The site on serine 3-dehydrogenase posed a problem of mixed chemistry: a largely helical surface where leucines and alanines lay among charged side chains. A binder had to cover the nonpolar patches while accommodating the charges beside them. All structures and binding outcomes described here were computed, and none was measured.

Target: MSTVISSTPLTGRIAVVTGASSGIGEATAFRLATLGATVVAAARRADKLDALAARITAGGGTALALPLDVTDRLAVNAAAEHIAEQFGPVDLVFNNAGVQLVSPIEDVKFDDWQQQIDLNITGVMNVIGAFVPQLIDSAARGKPADLITTSSIAATRVLEKFSVYSGTKAYVSQLTRLLRVELGRKMVRVSTVEPGMVDTELPDHVTDPDASRLMADLINDIDVLTAADVAETVAYIAAVPRHVNLTEITILPTQQAI

Starting nanobody: QVQLQESGGGLVQAGGSLRLSCTTSGFTFKFSIDSWFRQAPGEEREFVGAITGSGRDTDYADSVKGRFTISRDNAKNTFYLQMNSLKTEDTAVYYCAKRAGFIRRPDGEDLYYWGQGTQVTVSS

Backbone model:
Amino acid sequence: MSTVISSTPLTGRIAVVTGASSGIGEATAFRLATLGATVVAAARRADKLDALAARITAGGGTALALPLDVTDRLAVNAAAEHIAEQFGPVDLVFNNAGVQLVSPIEDVKFDDWQQQIDLNITGVMNVIGAFVPQLIDSAARGKPADLITTSSIAATRVLEKFSVYSGTKAYVSQLTRLLRVELGRKMVRVSTVEPGMVDTELPDHVTDPDASRLMADLINDIDVLTAADVAETVAYIAAVPRHVNLTEITILPTQQAI
Amino acid sequence: QVQLQESGGGLVQAGGSLRLSCTTSGFTFKFSIDSWFRQAPGEEREFVGAITGSGRDTDYADSVKGRFTISRDNAKNTFYLQMNSLKTEDTAVYYCAKRAGFIRRPDGEDLYYWGQGTQVTVSS
Repeated sequence: MSTVISSTPLTGRIAVVTGASSGIGEATAFRLATLGATVVAAARRADKLDALAARITAGGGTALALPLDVTDRLAVNAAAEHIAEQFGPVDLVFNNAGVQLVSPIEDVKFDDWQQQIDLNITGVMNVIGAFVPQLIDSAARGKPADLITTSSIAATRVLEKFSVYSGTKAYVSQLTRLLRVELGRKMVRVSTVEPGMVDTELPDHVTDPDASRLMADLINDIDVLTAADVAETVAYIAAVPRHVNLTEITILPTQQAI
Repeated sequence: QVQLQESGGGLVQAGGSLRLSCTTSGFTFKFSIDSWFRQAPGEEREFVGAITGSGRDTDYADSVKGRFTISRDNAKNTFYLQMNSLKTEDTAVYYCAKRAGFIRRPDGEDLYYWGQGTQVTVSS
């Protein structure tokens, strides 16, 4: 049996990346394609996805730009059927779409609260429901099969003004632990990636001016993670031998104590 | 050109049943989402229910769950709304609509194609 290390260890993988138009999702879609996966890049903004797909194709990779709102369950199910028909069963899902909208609780920003619940919980569940049957099918065919979900250190750390966001990430982290019991028996690997501070667009979407300034100040004080740093971790989770499941991976800037 | 045509509307007594049909032409995407909406006089158009092009997944407004059922016959390019246990508040013009199931415009709006509507009147 050969143990040759390949520069394209994900050749033959069929990956779906949600939240792929920016940040961690964009970097991960690009990295997985560089390593040989066929990548379906899903997000709402079609222009960003088209640019990403063009970069991937220019580098010799294979990508499909798929404009998709993960909070729309019927659309997610229709997309999953289309992907399976075009490429065969998906074997790698990076369930990454999310939003961070922090504010003091007394500001009573109901729309921000609902948006985080809708995207970070309901959207995550819609993707799971649509793709878990394909992951099981891929595993039954002897392929590696992965459900990898972006959580956050906020799932377990107390961060002032992050209450709703932290609750949505705690949901994701605990759900993943339980899904691992169910799906691991069917050779589907289940993982979370729990980043600390990452230099992405998330701080730019924060509506509270004090929270936005605090986050900007922290970014200037330490060497925060890049989206590419997180993408490398996701790629590694996917590339390890089929029987190895890296279940919960916390990744922090070295300078970030908590 | 995509065209949708409803049929099967009419007058029915409360507690009765009707079946609406929507026949489509010029658009045969396997992965569409086919929907029913309704509009009572003076009200906004409201979602009633939807079905994926494969027929494997459905969704319904809370007000009609358990009473209404959407189905489809792809060989006839037709989808249906079976309405049971009708109430006077179900009185409305019913519209069928079709959109691509996973393609959205850059501004986030779905691209719906609409029928012209059919009247359903539920008498007490």

Numbering ran sequentially along each chain. Initially, the binder's CDR1 loop reached target His82 and Glu85, CDR2 lay along target Arg73 to Glu81, and CDR3 met target Asp72 and a patch around Ala78. Each round mutated the parent, the best nanobody so far.

## Round 1: Gly101Ala/Arg104Leu

In CDR3, Gly101 grazed target Ala75, and Arg104 formed a salt bridge with target Asp72. Predicted affinity was higher, and both mutations were kept. Ala101 also brushed target Ala78, Leu104 had no steady partner, and binder Ile103 gained contact with target Arg44. Alanine may have stiffened the loop, although this round did not separate the two mutations.

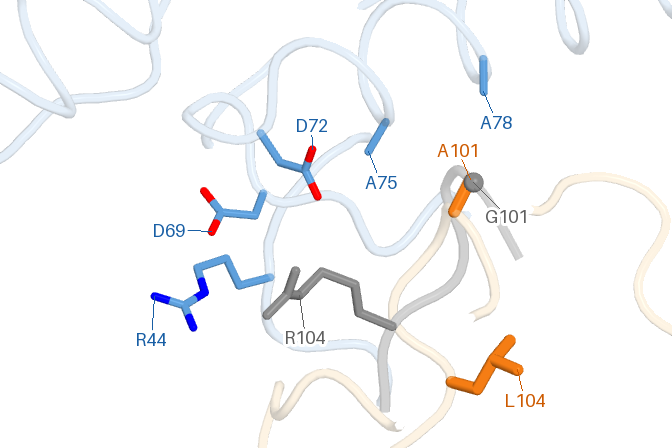
Gly101Ala/Arg104Leu, with old side chains gray, new ones orange, and target Arg44, Asp69, Asp72, Ala75 and Ala78 blue. The close-ups each come from a single predicted structure, whose polar contacts are dashed; the text follows the consensus of the predictions, so the two can differ.

## Round 2: Ser54Ile/Arg99Leu

Ser54 in CDR2 hydrogen-bonded to target Glu81, while Arg99 in CDR3 paired with target Asp72. The variant was far inferior by the score and was dropped. It could not be placed reliably on the target, perhaps because two carboxylates were offered hydrocarbon in place of polar partners.

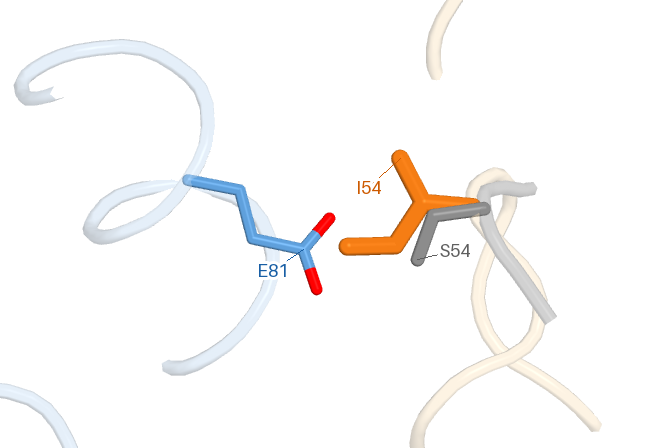
Ser54Ile near target Glu81, with the variant overlaid on the parent's pose.

## Round 3: Phe31Tyr

Phe31 in CDR1 rested against target His82. The mutation was expected to help and was carried forward. Tyr31 preserved that packing and added hydrogen bonds to target His82 and Glu85, suggesting that its hydroxyl suited this polar edge.

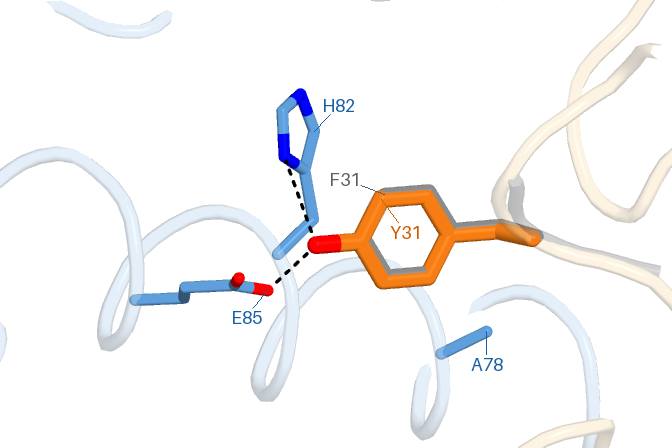
Phe31Tyr with target Ala78, His82 and Glu85.

## Round 4: Thr58Val/Ile103Val

Thr58 in CDR2 made a backbone hydrogen bond to target Arg73. Ile103 touched target Arg44, Pro67 and Leu68, also bonding backbone to backbone with Pro67. Predicted affinity was essentially unchanged, so the parent stayed. Val58 kept its bond. Val103 lost its contacts, but binder Leu104 settled against target Arg44 and Pro67, possibly compensating.

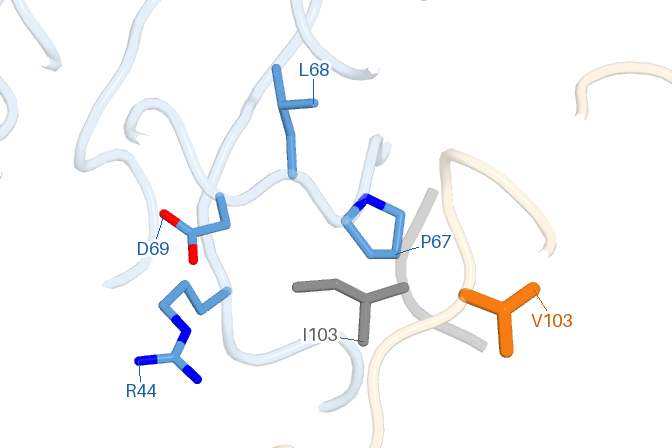
Ile103Val with target Arg44, Pro67, Leu68 and Asp69.

## Round 5: Asp57Lys/Ile103Asn

Asp57 in CDR2 hydrogen-bonded to target Asn77, near the like charge of Glu81; Ile103 lay against target Arg44, Pro67 and Leu68. The pair gave lower predicted affinity and was discarded. Lys57 touched Asn77 without the hydrogen bond, and Asn103 held only Pro67. These losses apparently outweighed any relief of repulsion.

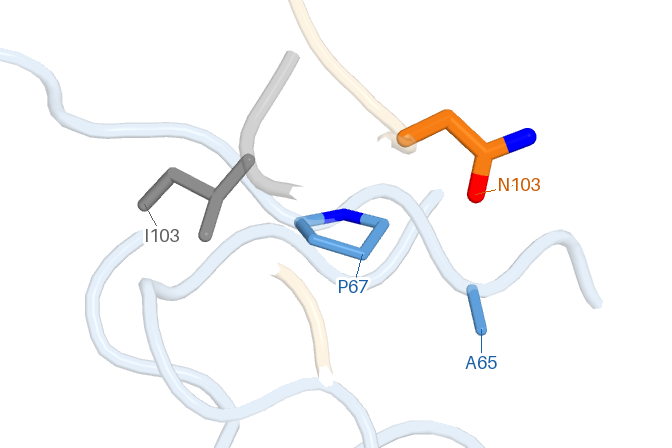
Ile103Asn near target Ala65 and Pro67, with the parent overlaid on the new pose.

## Round 6: Tyr31Asn/Phe102Leu

Tyr31 bonded to target His82 and Glu85, while Phe102 in CDR3 covered target Leu66, Ala78, Ala79 and His82. Replacing both was expected to hurt, and the parent stood. Asn31 merely touched His82, Leu102 reached only Leu66, and binder Lys30 lost its salt bridge to target Glu85. The smaller side chains probably could not span the same surface.

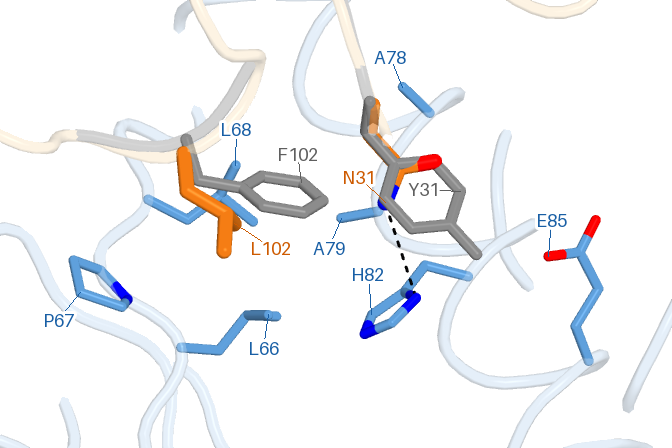
Tyr31Asn/Phe102Leu with target residues including Leu66, Ala78, Ala79, His82 and Glu85.

## Round 7: Asp57Ser

Asp57 bonded to target Asn77 while sitting close to target Glu81. Serine made little difference by the score and was not adopted. It preserved the Asn77 contacts, and binder Arg56 came against Glu81, suggesting that the negative charge had little net effect.

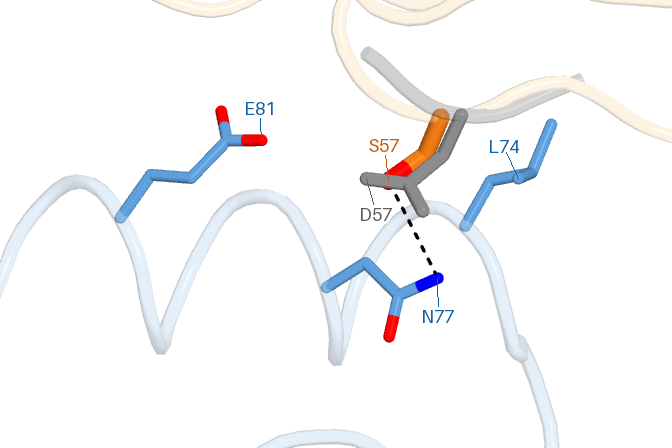
Asp57Ser with target Leu74, Asn77 and Glu81.

## Round 8: Ser54Asp/Arg105Glu

Ser54 hydrogen-bonded to target Glu81, whereas Arg105 in CDR3 had no lasting contact. Predicted affinity was much lower, and neither mutation survived. Asp54 set a negative charge beside Glu81, probably turning attraction into repulsion. Glu105 remained unengaged, though its charge reversal may have contributed.

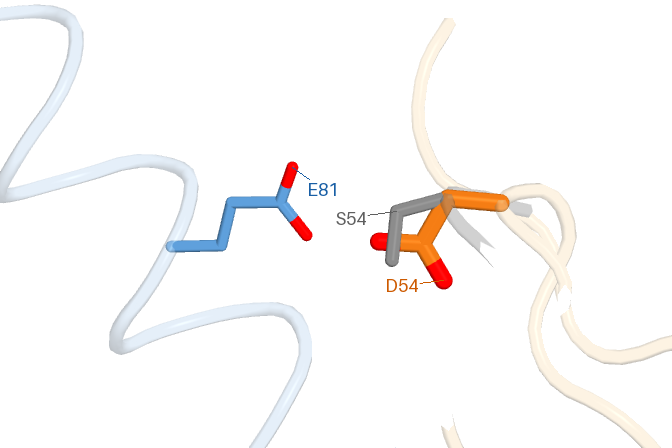
Ser54Asp beside target Glu81.

## Round 9: Tyr31Leu/Arg99Lys

Tyr31 engaged target His82 and Glu85, and Arg99 bridged to target Asp72. By the score, this variant was far inferior and was set aside. Lys99 kept the bridge, but Leu31 touched His82 without either hydrogen bond. Binder Lys30 lost target Glu85, while binder Ile103 lost target Arg44 and its backbone bond to Pro67. The cost seemed to be spread across the interface.

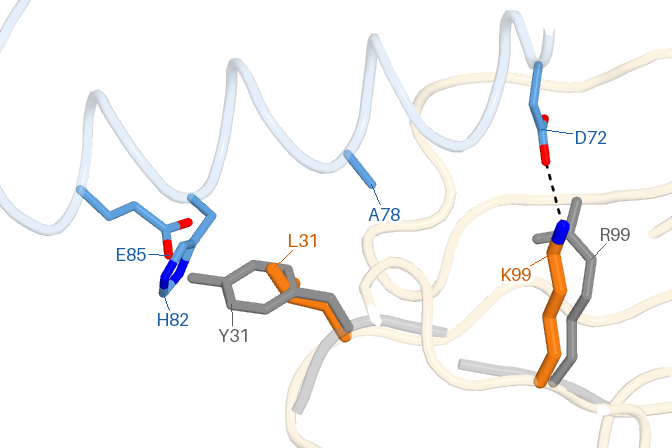
Tyr31Leu/Arg99Lys with target Asp72, Ala78, His82 and Glu85.

## Round 10: Ser32Thr/Asp110Pro

Ser32 in CDR1 had no steady partner, and Asp110 in CDR3 sat near the like charge of target Asp72. The variant was superior by the score and became the parent. Neither new residue made a lasting contact, but packing shifted: binder Ile33, Phe102 and Leu104 gained target Ala75, Leu68 and Arg44, respectively, while binder Ile103 released Arg44 and Pro67. Reduced repulsion or reshaped loops could have been responsible; neither mutation was tested alone.

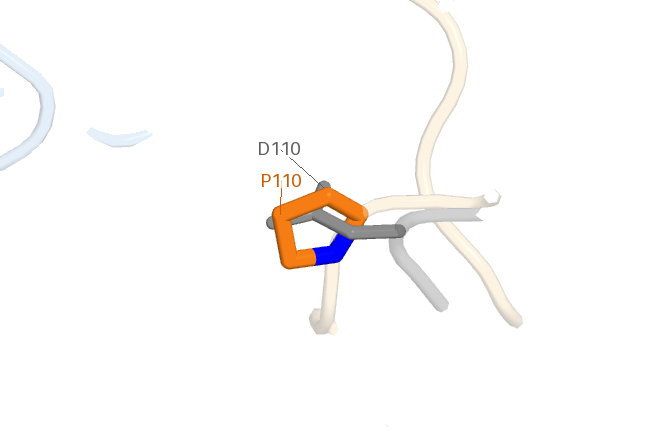
Asp110Pro, with no target residue near enough to draw.

## Round 11: Asp57Thr/Asp59Pro

In CDR2, Asp57 bonded to target Asn77, while Asp59 paired with target Arg73 and touched Leu74. Together the mutations were expected to hurt greatly and were rejected. Thr57 found a hydrogen bond to target Glu81, but Pro59 retained only Leu74, and binder Lys30 parted from target Glu85. Lost salt bridges, and perhaps backbone strain from proline, likely outweighed the new bonding.

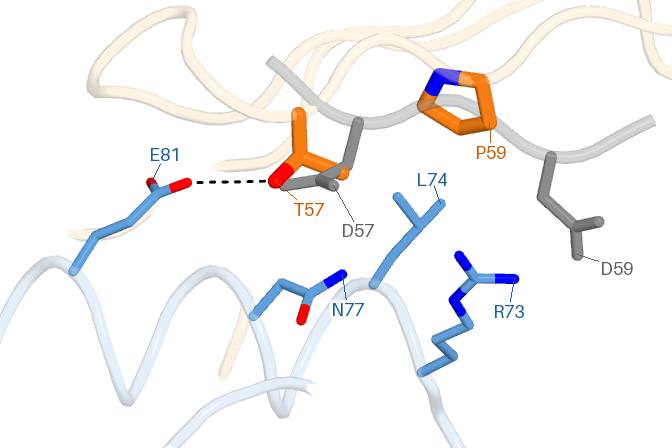
Asp57Thr/Asp59Pro with target Arg73, Leu74, Asn77 and Glu81.

## Round 12: Asp57Ser

In the updated parent, Asp57 still bonded to target Asn77 near Glu81. Predicted affinity stayed about level, and aspartate remained. Ser57 again maintained the hydrogen bond and packing, which suggested that these did not require a charge.

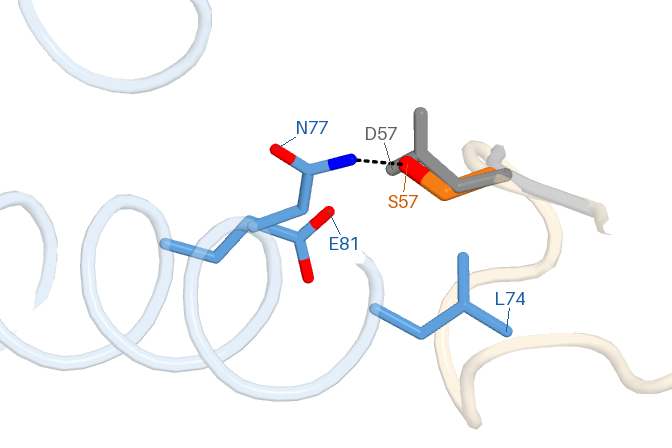
Asp57Ser beside target Leu74, Asn77 and Glu81.

## Round 13: Tyr31Gln/Thr52Met

Tyr31 now lay against target Glu81 and His82 and bonded to Glu85; Thr52 in CDR2 touched target Leu74. The variant was comparable by the score and was not retained. Gln31 hydrogen-bonded to His82, and Met52 stretched across target Leu74, Asn77, Ala78 and Glu81. That broader packing may have offset the loss of Glu85 contacts from binder positions 30 and 31.

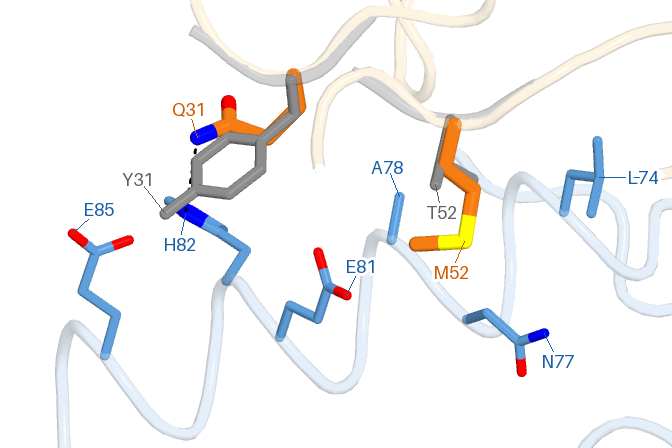
Tyr31Gln/Thr52Met with target Leu74, Asn77, Ala78, Glu81, His82 and Glu85.

## Round 14: Ala101Gly

Ala101 only skimmed target Pro67, Ala75 and Ala78. With glycine restored, predicted affinity was much lower, so alanine stayed. Gly101 still grazed both target alanines, but binder Phe102 lost target Leu68. Such modest contact changes hardly explained the size of the effect; the methyl group may have restrained the loop and positioned the neighbouring ring.

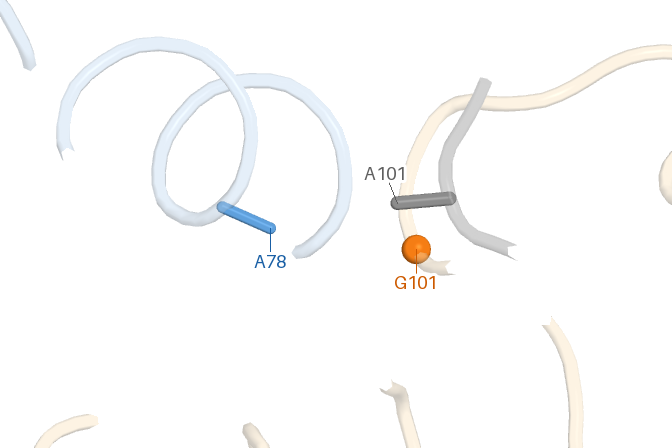
Ala101Gly beside target Ala78.

## The resulting design

The best design carried Phe31Tyr/Ser32Thr/Gly101Ala/Arg104Leu/Asp110Pro, and its predicted affinity was far higher than the starting nanobody's.

Final nanobody: QVQLQESGGGLVQAGGSLRLSCTTSGFTFKYTIDSWFRQAPGEEREFVGAITGSGRDTDYADSVKGRFTISRDNAKNTFYLQMNSLKTEDTAVYYCAKRAAFILRPDGEPLYYWGQGTQVTVSS

In its confidently modelled interface, binder Leu104 lay against target Arg44, Pro67 and Leu68. Arg44 also made a backbone hydrogen bond with binder Gly108 and a salt bridge with binder Glu109.

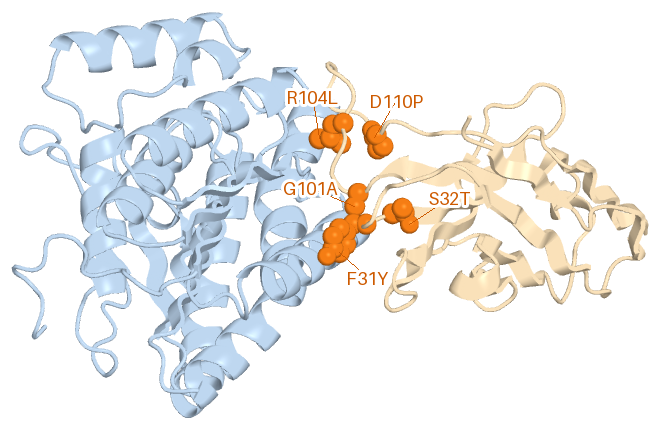
The final complex, with the target pale blue, the binder pale orange and side chains differing from the start as orange spheres.

The predictions favored a nonpolar CDR3 segment: alanine rather than glycine at 101, a broad aromatic at 102, and an aliphatic side chain at 103 or 104 near target Pro67. At binder position 31 they preferred tyrosine, which combined packing with hydrogen bonding. The best design also matched the surrounding charges, with binder Lys30, Ser54, Asp59 and Arg99 facing target Glu85, Glu81, Arg73 and Asp72, respectively. Binder position 57 accepted aspartate or serine, both able to bond to target Asn77.

On the less certain evidence of paired mutations, the predictions disfavored acids at binder positions 54 and 110, near target carboxylates, as well as shrinking both aromatics together or replacing the polar partners of target charges with hydrocarbon.